# Minibinder design against a Pseudoclavibacter peroxiredoxin

The target is peroxiredoxin (alkyl hydroperoxide reductase subunit C) from Pseudoclavibacter.

Target sequence: MSEFAPPLESISLVDHRGGMRVVAGPAASARLLVFVPGAFTPVCADEVRELVELVDSARNTGRSSALAPGFEVFVVATDSAATLRAWLHDLGADGVLTGCSDFWPHGRAARAYGAFDEGSGAATRRTFLLRADGSYRLVASAHPGEARVRADHAAALHLLAEGL

Starting binder: MKFTDEELIEILPEIFEEFLFYLKEFIRVRKEKPEESPREQYVKFKIKYLLKLWKKLKDKFLA

Folding the sequences together gives this model.
């Protein structure tokens, strides 16, 4: 069992629908923060499709608790909000996942979480579980070109569905 | 991929500006390193897909 780290300084990013999402620091809900190297890459697309399936399942299972606040799942990349919108729409994910643009300042959120590759200028494949108070924990990662393990995302989503 | 005209008006210009950002980045990266770097590989990839995406959405908007 890894411990939660203290909250980072607050960061808000523009989401794929033009809203603002708190990706670091306190917010109304717990969140899963999924960094991806970029929209429209094959590995990222496979991971997003898998996430949609897992999130739908977790929300259906967790619906039984009327007292639990909802949770949100953010896909964060150094693409623009418009690119993320088009990408998530293409994958059938735009009603399930929230795309958050780390485009400008470039990689600001990824850098804060230690999920930025200075060589490529893209986010690395790291997934963080965030409590509402902004404390966070790394729950999945993968090497370049490899997908994160499905079971790691499923376990994190199970914790969120239970009211983390 | 279906978007309303209102949605296309919002996203088409931003996708094009993102494409221009990466095109400028490609020029900068080539000046700094003559051999292909991980950044150049990523930027080329982004240019290719953003142009294809923009063209596809633009054609639907202008149809």
């Amino acid at each position: 069992m890894s411990e939660f780290a203290p909250p980072l300084e607050s960061i808000s990013l523009v989401d794929h629908r033009g809203g603002m999402r708190v990706v670091a620091g306190p917010a109304a809900s717990a969140r899963l923060l999924v960094f991806v190297p970029g929209a429209f890459t094959p590995v990222c697309a496979d991971e997003v499709r898998e996430l949609v399936e897992l999130v739908d399942s977790a929300r259906n299972t967790g619906r039984s608790s009327a007292l639990a606040p909802g949770f949100e799942v953010f896909v964060v990349a150094t693409d623009s909000a418009a690119t993320l919108r088009a990408w998530l729409h293409d994958l059938g994910a735009d009603g399930v996942l929230t795309g958050c643009s780390d485009f400008w300042p470039h990689g600001r959120a990824a850098r804060a979480y230690g999920a930025f590759d200075e060589g490529s200028g893209a986010a690395t494949r790291r997934t963080f579980l965030l409590r509402a108070d902004g404390s966070y924990r790394l729950v999945a990662s993968a090497h370049p070109g490899e997908a994160r393990v499905r079971a790691d995302h499923a376990a994190a989503l199970h914790l969120l569905a239970e009211g983390l | 991929m279906k978007f309303t005209d209102e949605e296309l008006i919002e996203i088409l210009p931003e996708i094009f500006e993102e494409f221009l950002f990466y095109l400028k980045e490609f020029i900068r990266v080539r000046k700094e390193k003559p051999e292909e770097s991980p950044r150049e590989q990523y930027v080329k990839f982004k240019i290719k897909y953003l142009l294809k995406l923009w063209k596809k959405l633009k054609d639907k908007f202008l149809a």

All structures and binding outcomes here come from prediction rather than measurement.

## 1. K2Q

Binder Lys2, in the N-terminal loop, hydrogen-bonds through its backbone to target His89. Relative to the starting design, K2Q leaves the predicted association about the same. Gln2 only grazes His89, which suggests that neither the bond nor the lysine's charge contributes much. Lys2 stays.

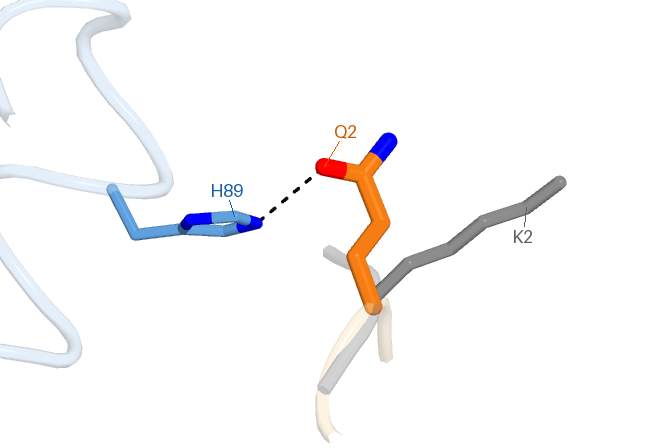
K2Q beside target His89, with the old side chain in gray, the new one in orange and target residues in blue. Throughout, dashed lines are the polar contacts of just the one model drawn; the text follows the consensus of the predictions, so the two can differ.

## 2. I11K

Binder Ile11, in helix 1, packs against target Ala82. The predicted verdict on I11K is a large loss. The variant has no reliable docked position. Lysine probably fails because it brings a positive charge to a nonpolar contact close to target Arg85. Ile11 stays.

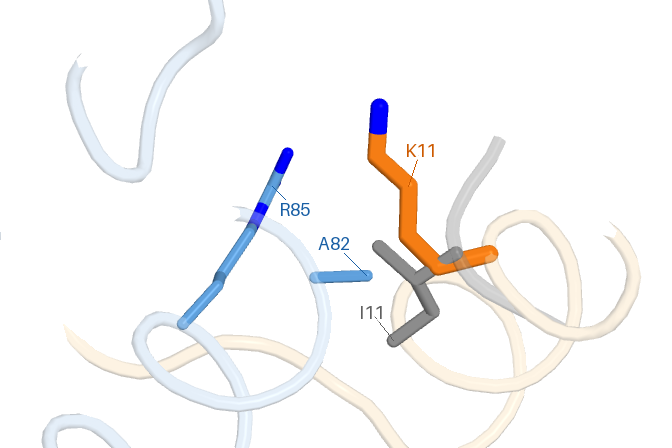
I11K with target Ala82 and Arg85.

## 3. F3S

Binder Phe3, in the N-terminal loop, rests on target Ala86 and His89. Following F3S, predicted binding is reduced. Ser3 hydrogen-bonds to target Arg85 and, through its backbone, to His89 and Asp94, while binder Met1, Lys2 and Glu7 each lose a contact. The new polar bonds apparently cannot replace the ring's packing, so Phe3 is kept.

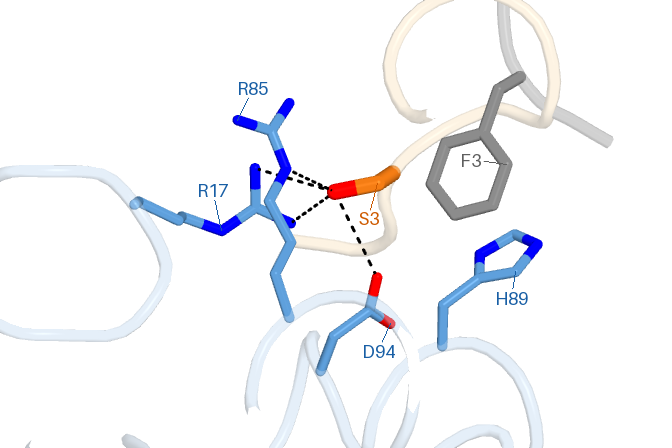
F3S with target Arg17, Arg85, His89 and Asp94, the old binder overlaid on the new pose.

## 4. K46Y

Binder Lys46, in helix 2, forms a salt bridge with target Asp79. Against the best design so far, K46Y greatly weakens the predicted association. No dependable complex emerges. Tyrosine removes the countercharge to Asp79, which may matter all the more because binder Glu18 lies near that aspartate, and its ring may also crowd the site. Lys46 stays.

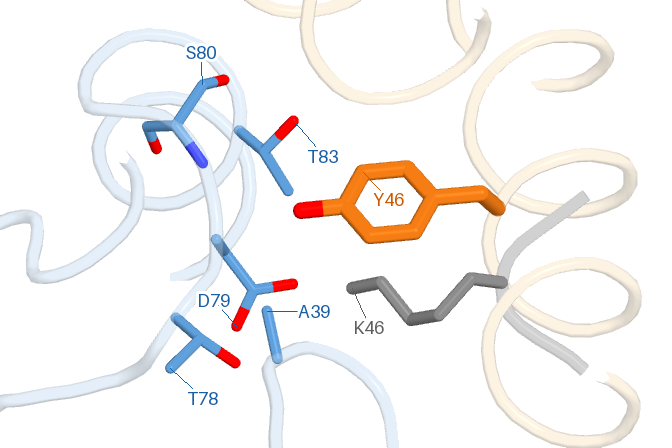
K46Y with target Ala39, Thr78, Asp79, Ser80 and Thr83, the variant overlaid on the earlier design's pose.

## 5. R39Y

Binder Arg39, in helix 2, lies against target Ser120 and hydrogen-bonds to its backbone. For R39Y, the computed verdict is a loss. Tyr39 packs on target Ser120 and Gly121 and makes a backbone-to-backbone bond with Gly119, but the Ser120 hydrogen bond is gone. Binder Lys2, Glu14 and Tyr22 lose hydrogen bonds too, while Met1 gains contact with target His89. This suggests a shift in how the whole binder sits. Arg39 is retained.

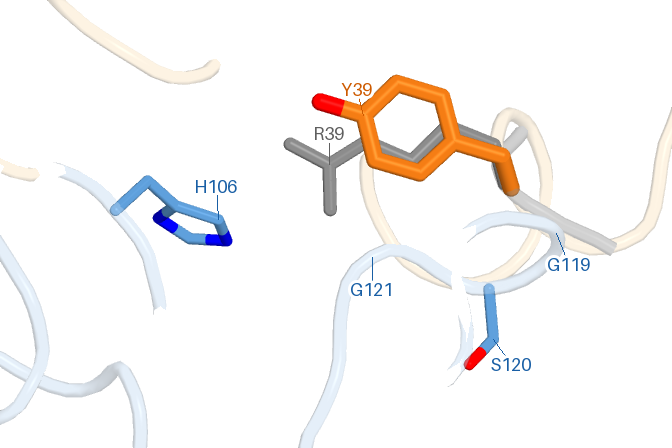
R39Y with target His106, Gly119, Ser120 and Gly121.

## 6. L57I

Binder Leu57, in helix 2, makes only glancing contact with target Ala86. After L57I, predicted binding is sharply reduced. The variant cannot be docked with confidence, which so faint a contact does not explain. Isoleucine branches closer to the backbone and might disturb the binder's own helix packing. Leu57 stays.

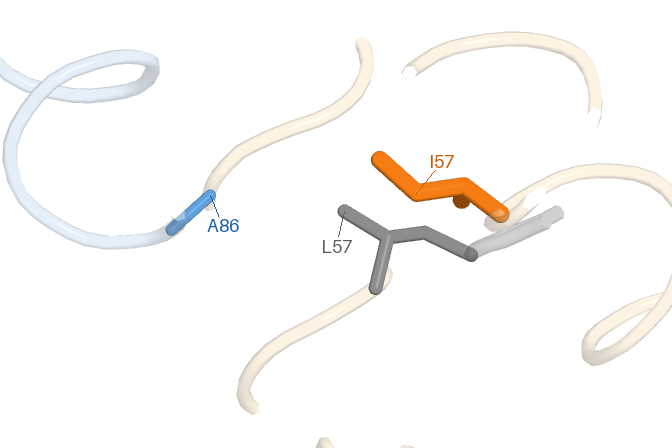
L57I beside target Ala86.

## 7. E7Y

Binder Glu7, in helix 1, packs against target Arg85 and forms a salt bridge with it. Relative to the best design so far, E7Y makes the predicted association much weaker. Tyr7 still lies against Arg85 but has no charge to pair with it. Binder Ile15 gains contact with target Thr83, while binder Glu14 loses its hold on target Ser80 and the Ala81 backbone. The missing salt bridge is the likeliest cause, and Glu7 is kept.

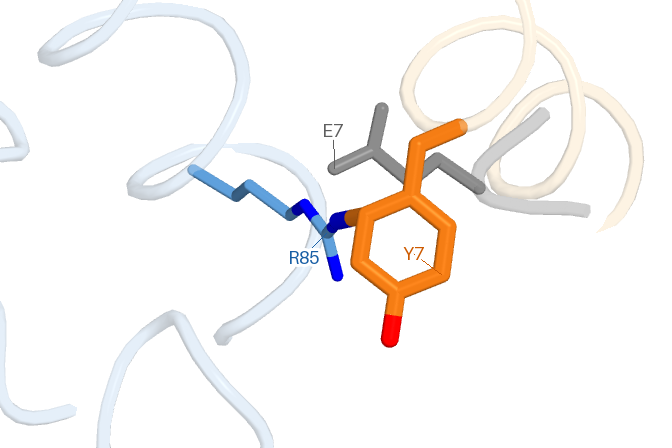
E7Y beside target Arg85.

## 8. M1L

Binder Met1 packs on target Ala86 and Asp90. M1L comes out neutral in the prediction. Leu1 keeps only the Asp90 contact, so this flexible end of the chain seems to tolerate a different nonpolar shape. Met1 stays.

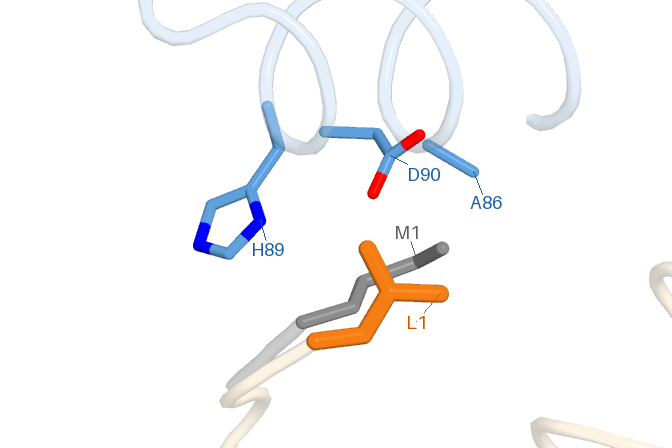
M1L with target Ala86, His89 and Asp90.

## 9. E10D

Binder Glu10, in helix 1, also forms a salt bridge with target Arg85. Following E10D, predicted binding is essentially unaltered. The shorter Asp10 makes no lasting contact with the target, and binder Arg39 stops packing on target Ser120. This bridge looks dispensable, perhaps because binder Glu7 already pairs with Arg85. The mutation is not carried forward.

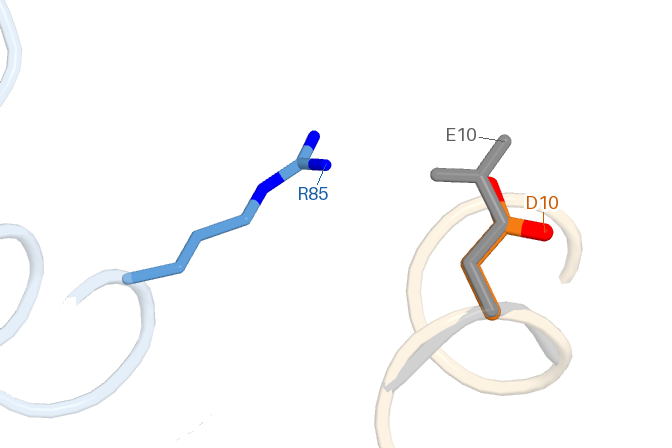
E10D beside target Arg85.

## 10. R39L

Leucine now replaces binder Arg39, which packs on target Ser120 and bonds to its backbone. Compared with the best design so far, R39L weakens the modelled association. Leu39 makes only a backbone bond to target Gly119. Binder Tyr42 gains contact with target Ser120 but loses its bond to Pro37, and binder Glu14 loses contacts with target Ser80 and Ala81. Both replacements at position 39 give up the Ser120 hydrogen bond, suggesting that arginine's long, polar side chain helps seat the binder. Arg39 stays.

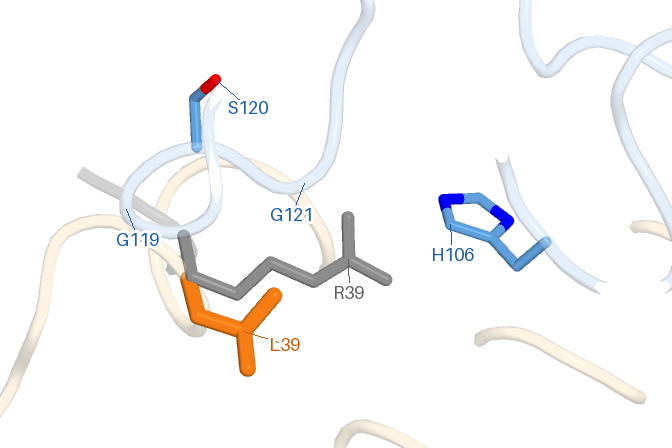
R39L with target His106, Gly119, Ser120 and Gly121.

## 11. E18R

Binder Glu18, in helix 1, hydrogen-bonds to target Thr83 and to both the side chain and backbone of Ser80. It packs on target Asp79, Ser80 and Phe103, despite sharing the aspartate's negative charge. The predicted verdict on E18R is a heavy loss. No credible bound arrangement is found. Arginine might seem a natural partner for Asp79, but it is bulkier and probably cannot accept the hydrogen bonds that the carboxylate does. Glu18 stays.

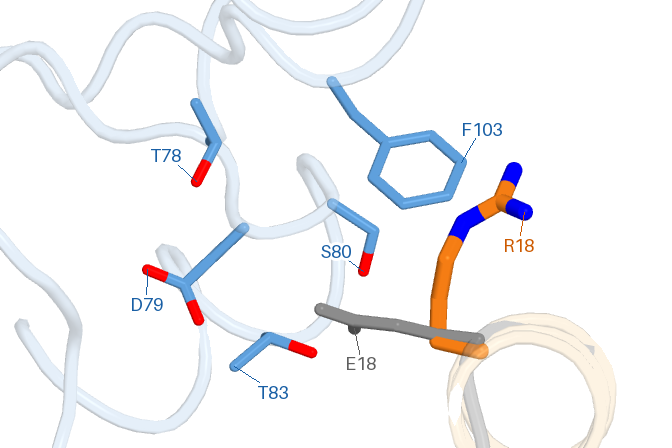
E18R with target Thr78, Asp79, Ser80, Thr83 and Phe103.

## 12. F3L

Leucine takes the place of binder Phe3, whose ring covers target Ala86 and His89. With F3L, predicted binding is reduced. Leu3 reaches only His89. Binder Met1 loses target Asp90 and binder Glu10 loses target Arg85, though binder Ile15 picks up target Thr83. Serine and leucine both give up Ala86, so the site seems to need the breadth of the ring as well as its nonpolar character. Phe3 is kept.

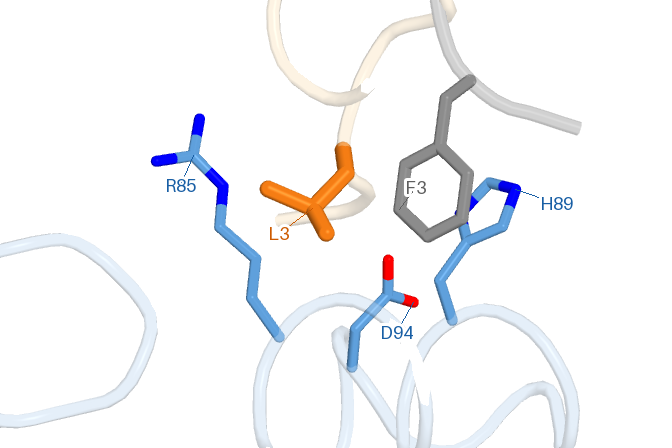
F3L with target Arg85, His89 and Asp94, the old binder overlaid on the new pose.

## 13. E18L

This candidate puts leucine at binder Glu18, the hydrogen-bond partner of target Ser80 and Thr83. Relative to the best design so far, E18L severely weakens the predicted association. The binder has no well-defined position on the target. Leucine removes the like charge near target Asp79, but probably leaves the surrounding polar groups without a partner. Glu18 remains.

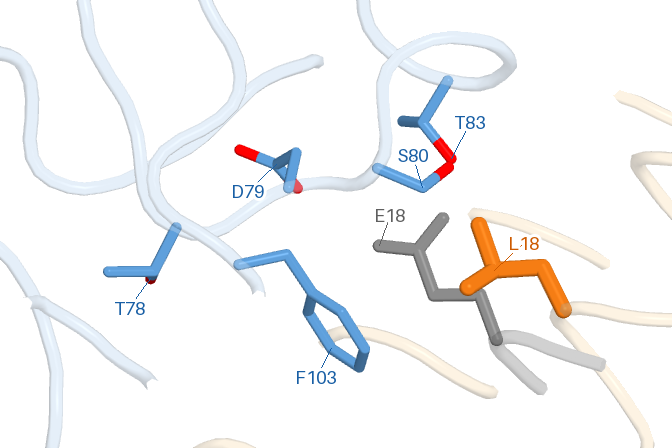
E18L with target Thr78, Asp79, Ser80, Thr83 and Phe103.

## 14. Y42H

Binder Tyr42, in helix 2, hydrogen-bonds to target Thr78 and the Pro37 backbone, and packs on Ala122. For Y42H, the computed verdict is a gain. His42 only brushes target Pro37, Ser120, Gly121 and Ala122, so the contacts do not account for the improvement. A smaller ring may fit more easily among these loops. Y42H is carried forward as the best design so far.

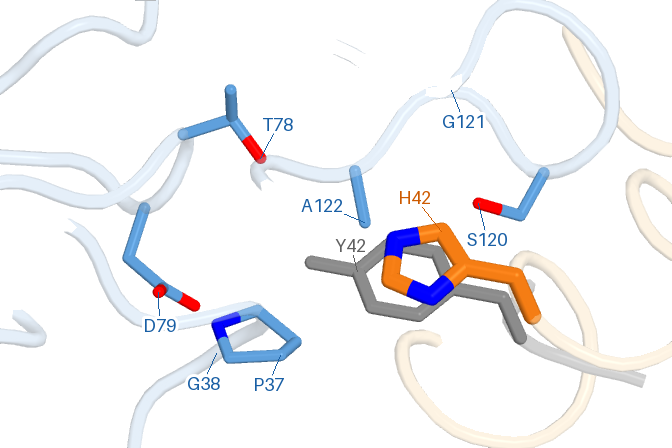
Y42H with target Pro37, Gly38, Thr78, Asp79, Ser120, Gly121 and Ala122.

## 15. E18M

In the His42 design, binder Glu18 still bonds to target Ser80 and Thr83 and packs on Ser80 and Phe103. Following E18M, predicted binding is greatly reduced. The complex cannot be modelled with confidence. Methionine has similar reach and flexibility to glutamate, which points to the carboxylate as the essential feature. Glu18 stays.

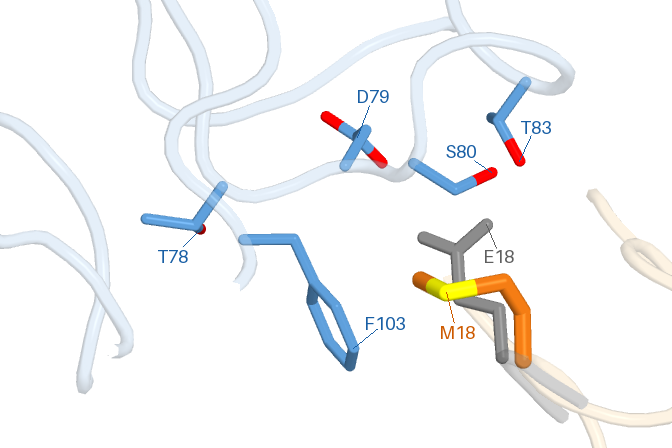
E18M with target Thr78, Asp79, Ser80, Thr83 and Phe103.

## 16. E18R

Arginine is tried again at binder Glu18, this time alongside His42, in place of the carboxylate bonded to target Ser80 and Thr83. Against the best design so far, E18R leaves the predicted association far weaker. Again there is no trustworthy pose. The need for a hydrogen-bond acceptor here appears to hold with either residue at binder position 42, and Glu18 is retained.

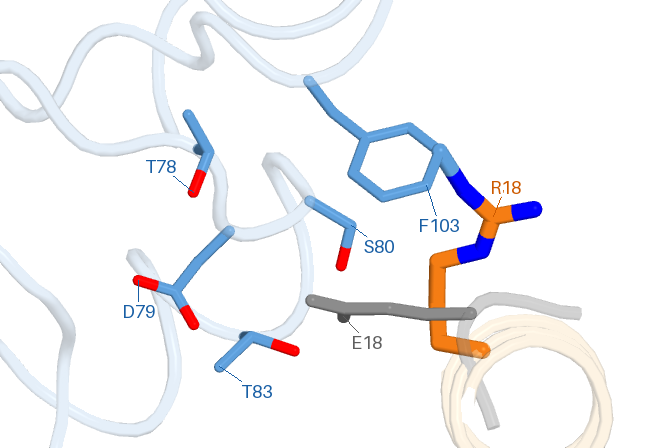
E18R in the His42 design, with target Thr78, Asp79, Ser80, Thr83 and Phe103.

## 17. I11M

Methionine replaces binder Ile11, whose only packing partner is target Ala82. The predicted verdict on I11M is a gain. Met11 spreads across target Ala82, Arg85 and Ala86, although binder Glu10 loses its salt bridge to Arg85. The longer side chain probably covers more of the target helix without the charge that lysine brought. I11M joins Y42H in the best design so far.

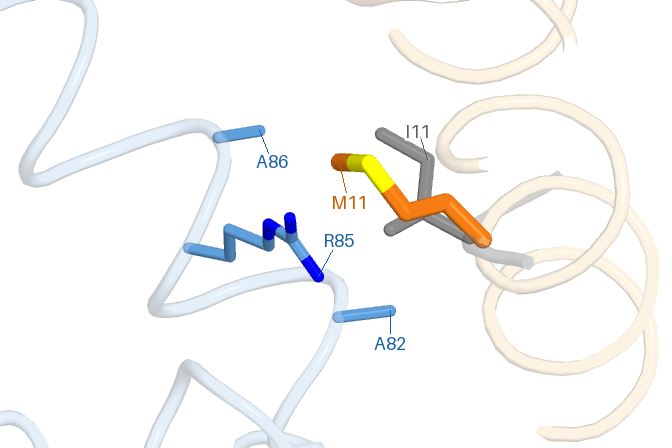
I11M with target Ala82, Arg85 and Ala86.

## 18. P38K

Binder Pro38, at the start of helix 2, packs on target Ser120. After P38K, predicted binding is about the same. Lys38 lies against target Gly119 and Ser120, binder Tyr22 gains a hydrogen bond to target His106, and binder His42 packs on target Ala122. These extra contacts at the edge of the site seem to add little. Pro38 stays.

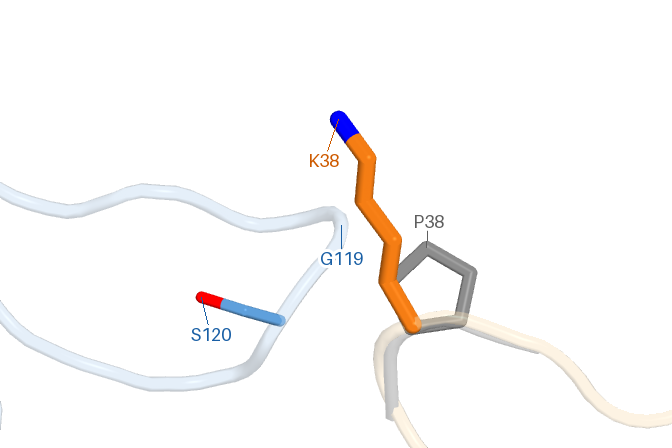
P38K with target Gly119 and Ser120.

## 19. Y49T

Binder Tyr49, in helix 2, packs on target Phe40 and Thr83. Relative to the best design so far, Y49T strengthens the predicted association. Thr49 keeps only the Phe40 contact, so added packing is not the explanation. The smaller side chain may let helix 2 settle more comfortably against the target's Phe40 loop. Y49T is carried forward.

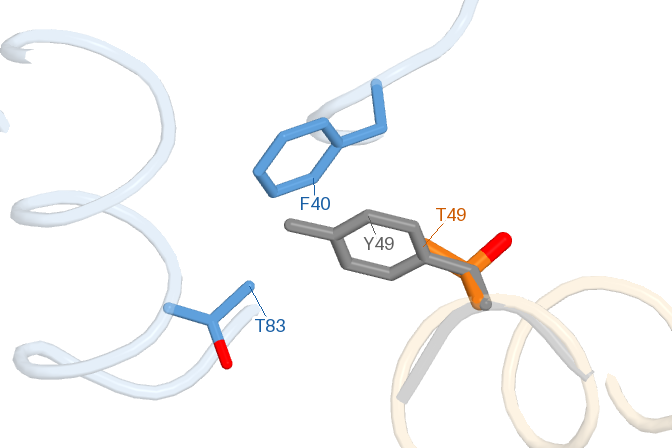
Y49T with target Phe40 and Thr83.

## The final design

The best design overall is I11M+Y42H+Y49T. It has a confidently modelled interface and is predicted to bind far better than the starting design.

Final binder: MKFTDEELIEMLPEIFEEFLFYLKEFIRVRKEKPEESPREQHVKFKIKTLLKLWKKLKDKFLA

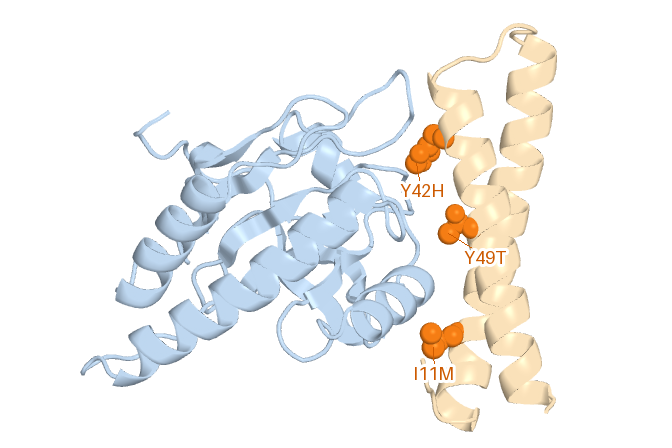
The final complex, with the target in pale blue, the binder in pale orange and the side chains that differ from the start as orange spheres.

## What this target wants from a binder

The predictions favor a precise polar fit around target Asp79, Ser80 and Thr83. Binder Glu18 supplies the hydrogen bonds and Lys46 the countercharge to Asp79. Every replacement tried at these two positions leaves the complex without a reliable pose.

Along the target helix that carries Ala82, Arg85, Ala86 and His89, they favor broad nonpolar cover from binder Phe3 and Met11, plus a salt bridge from Glu7. Avoid smaller residues at binder position 3, a positive charge at 11 and loss of the acid at 7.

Against the target loops, they favor binder Arg39 for its bond to the Ser120 backbone, and the smaller His42 and Thr49 over tyrosines. Binder Leu57 is best left alone despite its slight contact, whereas positions 1, 2, 10 and 38 each tolerate the mutation tried.

In the final model, binder Glu14 and Tyr22 also bond to the target backbone, Ile15, Phe45, Leu50 and Leu53 add nonpolar packing, and Phe21 lies on target Phe103 and Trp104. These binder positions are not varied here, so their individual importance remains unknown.